Interviewer: What is the target, and where does the binder sit?

Designer: It is an SRPBCC domain-containing protein from Streptomyces, possibly just one domain of it. The site combines a β-strand with neighbouring helices and loops rich in aromatic side chains. Every structure and outcome here comes from computational prediction, with no experiment behind it.

Interviewer: The target sequence is MAREFEVRRDQDLPATPEQVWDAVATGAGNLGWLYPMEVEPRVGGKATRGDSTVVAWEPPHHFAVRATQDGGFSNTLTYRIESADGGASHLRMGIHWVHTGVVDDTWNWETKTDAAEKHVDFYQHSLAGYLSHFAGRPAVYVKAGRDECTDDPADFAALRR

The starting minibinder is MLIVVELPVDEDDDEDEIIRLARQIYREILRKHPDAQVVFHVVYKDYDDGFFFPPLFPITFYN

Computed backbone of the complex, before any changes:
């Protein structure tokens, strides 16, 4: 039987729907709160986050992407943005997992669904912080790197770009 | 200027040590960019692109 899992979160954001859209639906916006992503701005377009396909593209109100994996697993990420008073927005953000294949102990459904909820909570907080303090400002995203011989902060100094 | 730093850690790393490392990195950033604001995304070192390892916690430094 198919298994389903869904996380939905609501939040009020001190940003216009267009600002929220730019943060969630563009690669430049994602750098400030999520991680690097490229997205083709149309239904059927590719998104490089997990080899996803755009399944909804209605600026500035509705953006969704879906990734599929062999074995019958899909993960759909959805953003719905509504205007609120005072130039603010209400955002509904969610993920929806469907697994139609065999889910056995090695897949570890309970651990993965727990991680998914924490994932969504973290990035909900991160998005609110970005829109409150840095909306529309470019961000630089870097990975702190180290070789296995050192945890030297100088490795980060090479990431100034 | 906003800099977002992905900071990989091992499962057994102590949280206080992670915070100290982040603060060291933050101070190095400030030497080159004294107006920077920095957000750390602490993640497991063995993270892959499959979204099975969420970020553990944020660390934000304001100058």
């Amino acid at each position: 039987m198919a298994r389903e899992f869904e996380v939905r979160r609501d939040q009020d954001l001190p940003a216009t729907p267009e600002q929220v859209w730019d943060a969630v639906a563009t690669g430049a916006g994602n750098l400030g709160w999520l991680y690097p992503m490229e997205v083709e701005p149309r239904v059927g377009g590719k998104a490089t986050r997990g080899d996803s396909t755009v399944v909804a593209w209605e600026p500035p109100h509705h953006f969704a992407v879906r990734a599929t994996q062999d074995g019958g697993f899909s993960n759909t990420l959805t953003y719905r943005i509504e205007s609120a008073d005072g130039g603010a927005s209400h955002l509904r953000m969610g993920i929806h997992w469907v697994h139609t294949g065999v889910v056995d102990d090695t897949w570890n459904w309970e651990t993965k669904t727990d991680a998914a909820e924490k994932h969504v909570d973290f990035y909900q907080h991160s998005l609110a912080g970005y829109l409150s303090h840095f909306a529309g400002r470019p961000a630089v995203y870097v990975k702190a790197g180290r070789d296995e011989c050192t945890d030297d902060p100088a490795d980060f100094a090479a990431l100034r770009r | 200027m906003l800099i977002v730093v992905e900071l990989p850690v091992d499962e057994d790393d102590d949280e206080d040590e992670i915070i100290r490392l982040a603060r060291q990195i933050y101070r190095e950033i400030l030497r080159k960019h004294p107006d920077a604001q920095v957000v750390f995304h602490v993640v497991y070192k063995d993270y892959d692109d499959g979204f099975f390892f969420p970020p553990l916690f944020p660390i934000t430094f304001y100058n």

How do they meet?

Designer: The binder's first strand pairs with the target's through backbone hydrogen bonds to Val140, Val142 and Ala144. Further along, the binder's His41, Pro55 and Pro58 gather around the target's Phe122. Each trial is compared with the incumbent, the best design so far.

Interviewer: The first trial is L2A/F51W/F57R. What do those residues touch?

Designer: The binder's Leu2 nestles against the target's Tyr130, Phe134 and Ala139, with a backbone bond to Val140. Its Phe51 and Phe57 graze the target's His119 and Phe122, respectively. Predicted affinity decreases, and the binder cannot be placed reliably. Alanine may leave the aromatic patch underfilled, but any of the three substitutions could be responsible.

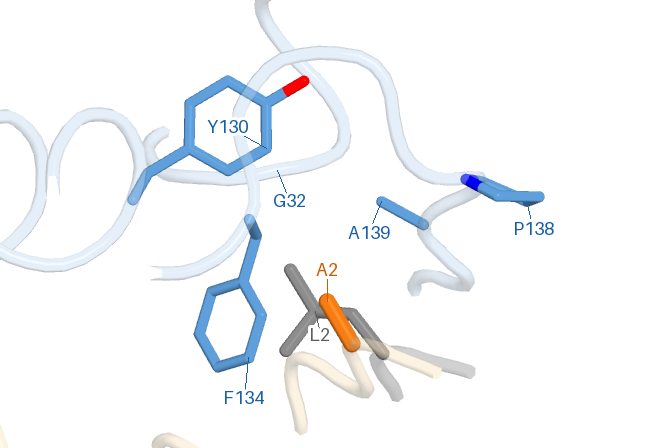
L2A beside the target's Tyr130, Phe134 and Ala139, with the old side chain gray, the new one orange and target residues blue. Dashes in these pictures mark polar contacts in a single prediction; the text follows the consensus of the predictions, so the two can differ.

Interviewer: What about L2I/P8W/P55V?

Designer: Besides Leu2, this changes the binder's Pro8, which rests on the target's Ala144, and Pro55, which lies against the target's Phe122 and Tyr123. It underperforms in silico, with no dependable binding mode. Several contact points change shape together, so their effects cannot be separated.

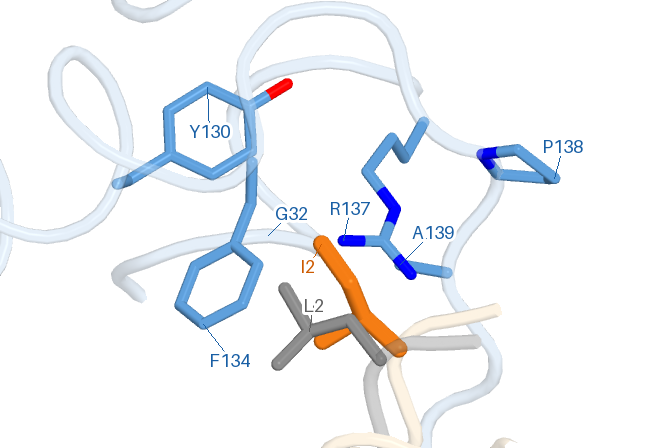
L2I with the target's Tyr130, Phe134, Arg137 and Ala139.

Interviewer: And M1Y alone?

Designer: The binder's Met1 only brushes the target's Val140. Tyrosine is expected to hurt, and the placement becomes uncertain. A rigid ring may fit less easily than flexible methionine where the strand pairing begins, though so faint a contact explains little.

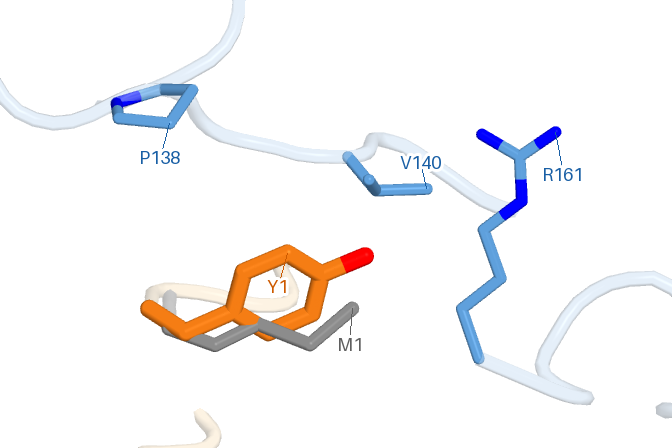
M1Y near the target's Pro138, Val140 and Arg161.

Interviewer: What happens with P8L/E28D/F53V?

Designer: Pro8 touches the target's Ala144, while the binder's Glu28 and Phe53 have no lasting partners. Predicted affinity increases, and this becomes the incumbent. Leu8 makes a backbone hydrogen bond with Ala144, Val53 skims the target's His119, and Asp28 stays out of contact. The binder's His41 also gains the target's Trp33. Proline lacks a backbone NH, so replacing it plausibly extends the strand pairing, although the gain belongs to the set.

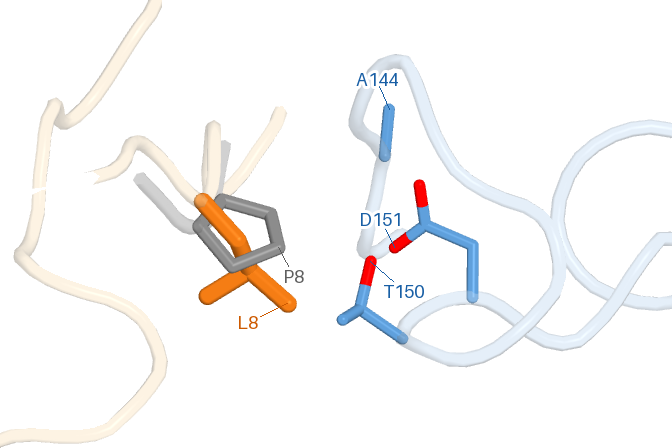
P8L with the target's Ala144, Thr150 and Asp151.

Interviewer: On that background, L2I/F52W?

Designer: Leu2 still occupies its aromatic patch, and the binder's Phe52 lightly touches the target's Ala115. Predicted affinity is far lower, and no trustworthy arrangement emerges. Isoleucine branches closer to the backbone than leucine and may fit the patch poorly, but it has company in both its trials, so the case is unproven.

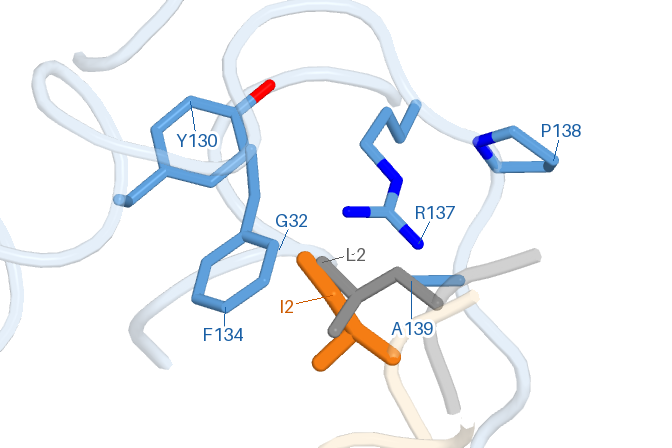
L2I amid the target's Gly32, Tyr130, Phe134 and Ala139.

Interviewer: And L2K by itself?

Designer: It replaces the same leucine against the target's Tyr130, Phe134 and Ala139. It is predicted to destabilize the complex severely, leaving the binder's position unresolved. Here the substitution is isolated, and the likely cost is putting a charge into a hydrophobic patch. With the alanine and isoleucine trials, it suggests that both greasiness and shape matter.

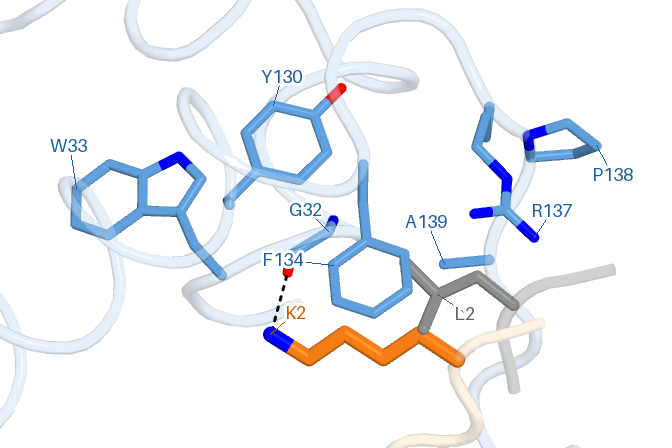
L2K with the target's Trp33, Tyr130, Phe134 and Arg137.

Interviewer: What does D49E do?

Designer: The binder's Asp49 sits in a loop without a consistent partner. Predicted affinity is essentially unchanged, so the incumbent stays. Glu49 finds no partner either. Some contacts elsewhere drop out, including the bond from the binder's Gln37 to the target's Arg137, at no evident cost.

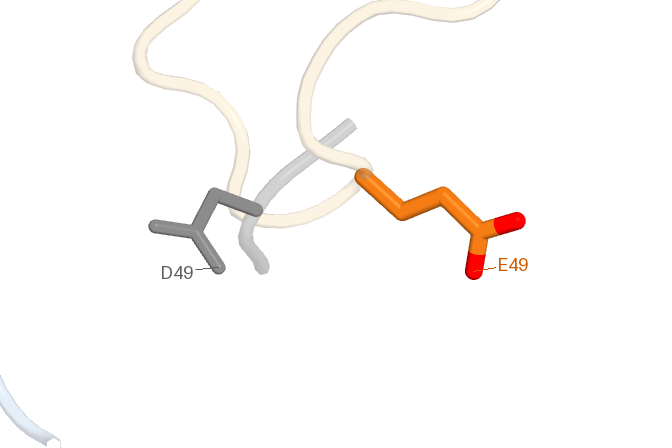
D49E, with the old binder laid onto the new pose and no target residue close enough to draw.

Interviewer: Then P54R?

Designer: The binder's Pro54 lies against Ala115, Lys118 and His119 on a target helix. The arginine variant outperforms in silico by a wide margin and is carried forward. Arg54 itself keeps only Ala115, but the neighbouring loop engages: the binder's Asp48 gains a backbone hydrogen bond to the target's Lys112, and Phe51 settles against the target's Ala116 and His119. A few other contacts disappear, including Phe51's with the target's Phe73. No salt bridge from the arginine appears, so I infer that removing proline's constraint lets the loop seat better.

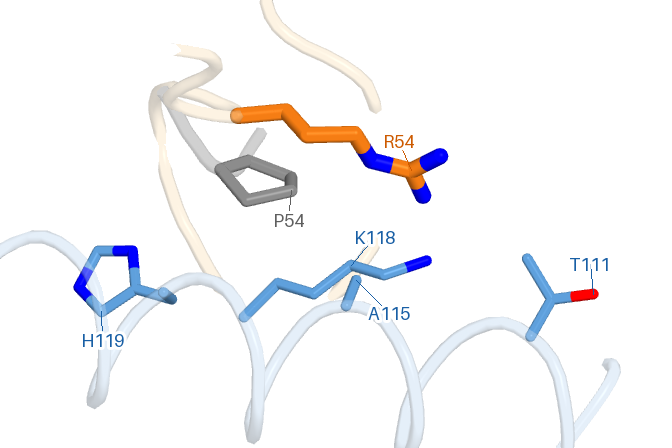
P54R beside the target's Thr111, Ala115, Lys118 and His119.

Interviewer: How about V4W/H33L/F52I?

Designer: The binder's Val4 fits against the target's Gly32 and Tyr141, with backbone bonds to Val140 and Val142. Its His33 has no regular contact, and its Phe52 now leans on the target's Arg49. Predicted affinity decreases sharply, with no credible docking. Tryptophan may crowd the paired strands, though the other substitutions could contribute.

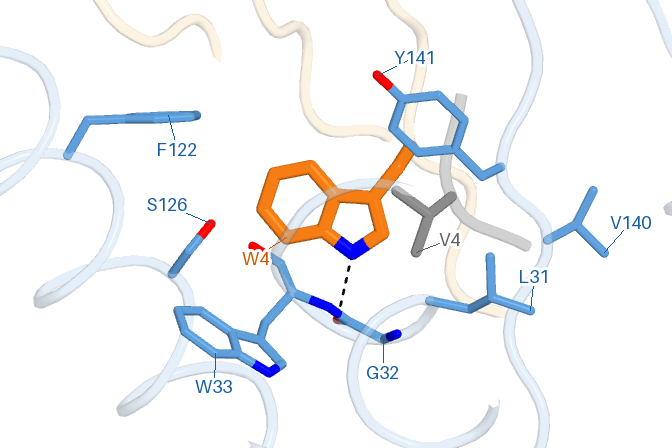
V4W among the target's Gly32, Trp33, Phe122 and Tyr141.

Interviewer: And D10E?

Designer: The binder's Asp10 forms a salt bridge with the target's Arg146. The variant performs about equally in silico and is not kept. Glu10 loses the bridge, and the binder's Phe51 and Phe52 shed some contacts. That bridge seems dispensable, perhaps because the binder's Asp13 also pairs with Arg146 in the incumbent.

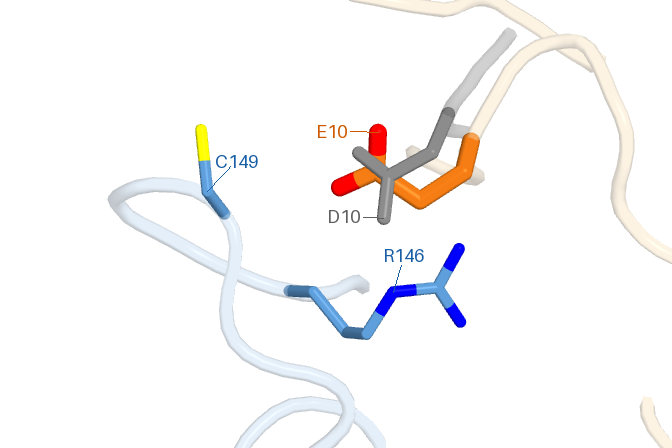
D10E near the target's Arg146 and Cys149.

Interviewer: What about V4F/D13E/F52D?

Designer: These replace Val4 in the paired strand, Asp13 at the target's Arg146, and Phe52 at the target's Arg49. The combination is expected to hurt badly. Phe4 keeps the backbone bonds and Tyr141 but trades the target's Gly32 for Leu34. Glu13 retains the salt bridge, while Asp52 loses contact despite a charge that could suit arginine. Extra bulk at position 4 or the missing ring at 52 could be the cause; both also occur in the V4W trial.

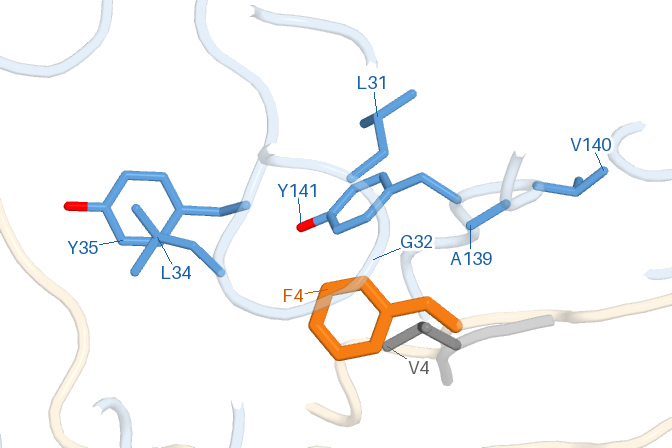
V4F with the target's Gly32, Leu34, Tyr35 and Tyr141.

Interviewer: And V5I/H33L/Q37L?

Designer: The binder's Val5 grazes the target's Val142 and Ala144, and His33 remains unengaged. Its Gln37 touches the target's Phe134 and hydrogen-bonds to Arg137. Predicted affinity is much lower. Ile5 and Leu33 add nothing, and Leu37 keeps Phe134 but cannot make that hydrogen bond. The binder's Asp48 and Phe51 also lose contacts. The missing polar group may matter, yet the same bond vanishes harmlessly with D49E, so it is an incomplete explanation.

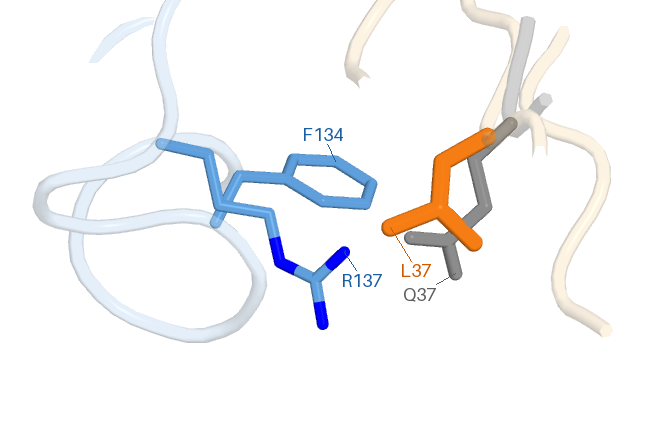
Q37L beside the target's Phe134 and Arg137.

Interviewer: What comes of D49E/P58Q?

Designer: The binder's Asp49 now touches the target's Lys112, and Pro58 rests on the target's Phe122. Predicted affinity holds about level, and the incumbent remains. Gln58 keeps Phe122 and adds a hydrogen bond to the target's Ser126, while Glu49 loosens from Lys112 and the binder's Asp10 loses its bridge. Gains and losses may cancel.

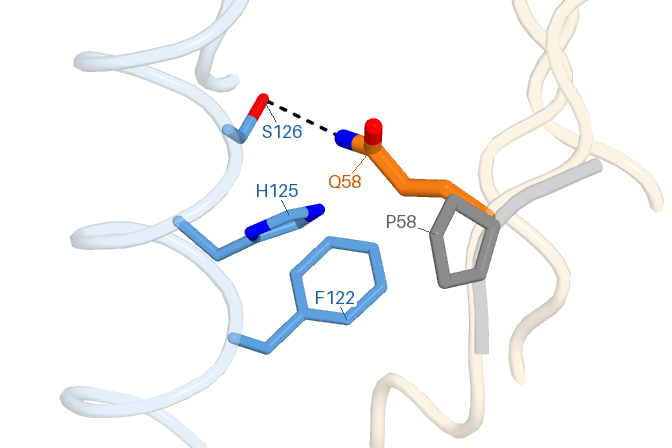
P58Q with the target's Phe122, His125 and Ser126.

Interviewer: And L8F/E17D/H33M?

Designer: The binder's Leu8 makes the backbone bond to the target's Ala144, while its Glu17 and His33 have no stable partners. This underperforms heavily in silico. Phe8 keeps the bond and reaches the target's Lys143, Met33 reaches the target's Leu159, and Asp17 touches nothing consistently. But the binder shifts, losing its holds on the target's Lys112 and Ala116 and the Asp10 bridge. That displacement probably outweighs the new contacts, whichever substitution causes it.

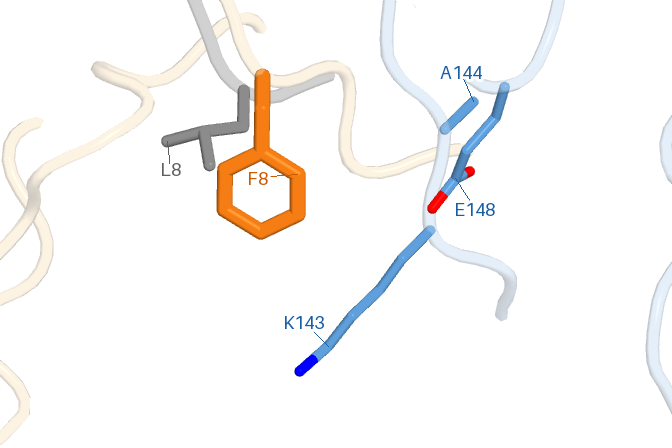
L8F near the target's Lys143, Ala144 and Glu148.

Interviewer: What about K32M?

Designer: The binder's helical Lys32 just reaches the target's Ala154. The substitution is predicted to be roughly neutral and is left behind. Met32 lies against the target's Phe156, Leu159 and Arg160, and the binder's His33 bonds to the Leu159 backbone, but its Asp48 releases Lys112. Extra hydrophobic contact here apparently brings no net benefit.

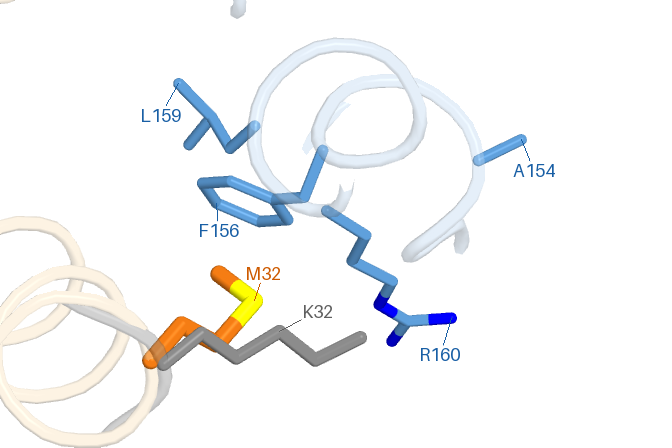
K32M with the target's Ala154, Phe156, Leu159 and Arg160.

Interviewer: And Y44I/Y62K?

Designer: Neither binder tyrosine holds a persistent contact with the target. The pair is predicted to stabilize the complex and becomes the incumbent. Neither replacement engages the target, though the binder's Leu21 regains contact with the target's Arg146. The effect may act through the binder's own fold; the contacts do not settle it.

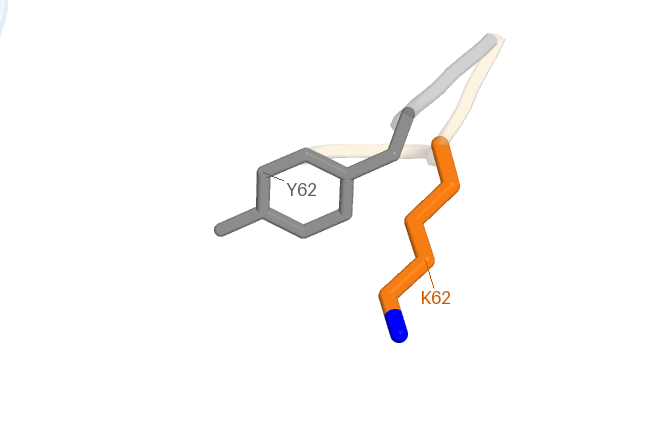
Y62K, with no target residue close enough to draw.

Interviewer: Which design is best overall?

Designer: That one, carrying P8L/E28D/Y44I/F53V/P54R/Y62K. Its predicted affinity is far higher than at the start, and its interface is confidently modelled. Its sequence is MLIVVELLVDEDDDEDEIIRLARQIYRDILRKHPDAQVVFHVVIKDYDDGFFVRPLFPITFKN

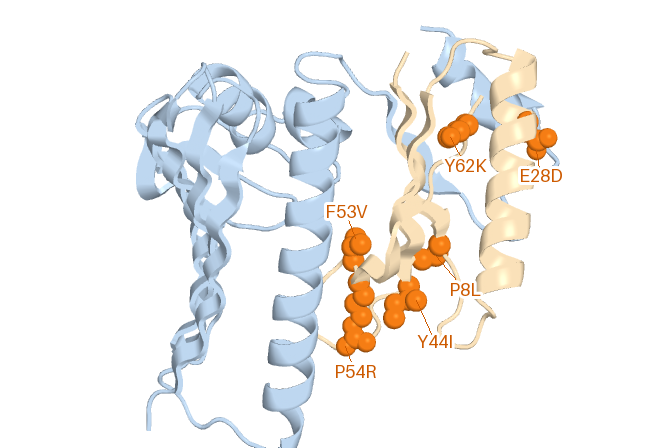
The whole final complex, with the target pale blue, the binder pale orange and side chains that differ from the start as orange spheres.

Interviewer: So what does this target want?

Designer: The predictions favor a binder strand paired along the target's Val140 to Ala144, with leucine at position 2 against Tyr130 and Phe134, compact valine at 4, and a backbone NH at 8, supplied by leucine. They favor arginine over proline at 54, with the binder's Phe51 against the target's Trp97, Ala116 and His119, and Phe52 against its Arg49. The best design also keeps His41 and Pro55 by the target's Phe122, polar Gln37 by its Arg137, and acids near its Arg146, although the Asp10 bridge looks optional.

The clearest things to avoid are lysine at binder position 2 and tyrosine at 1. Aromatics at 4 or 8 and replacements of His33 or Phe52 are also suspect, though they appear only in combinations. Added side-chain contacts alone do not reliably raise predicted affinity; the predictions seem to favor keeping the strand and the loop well seated together.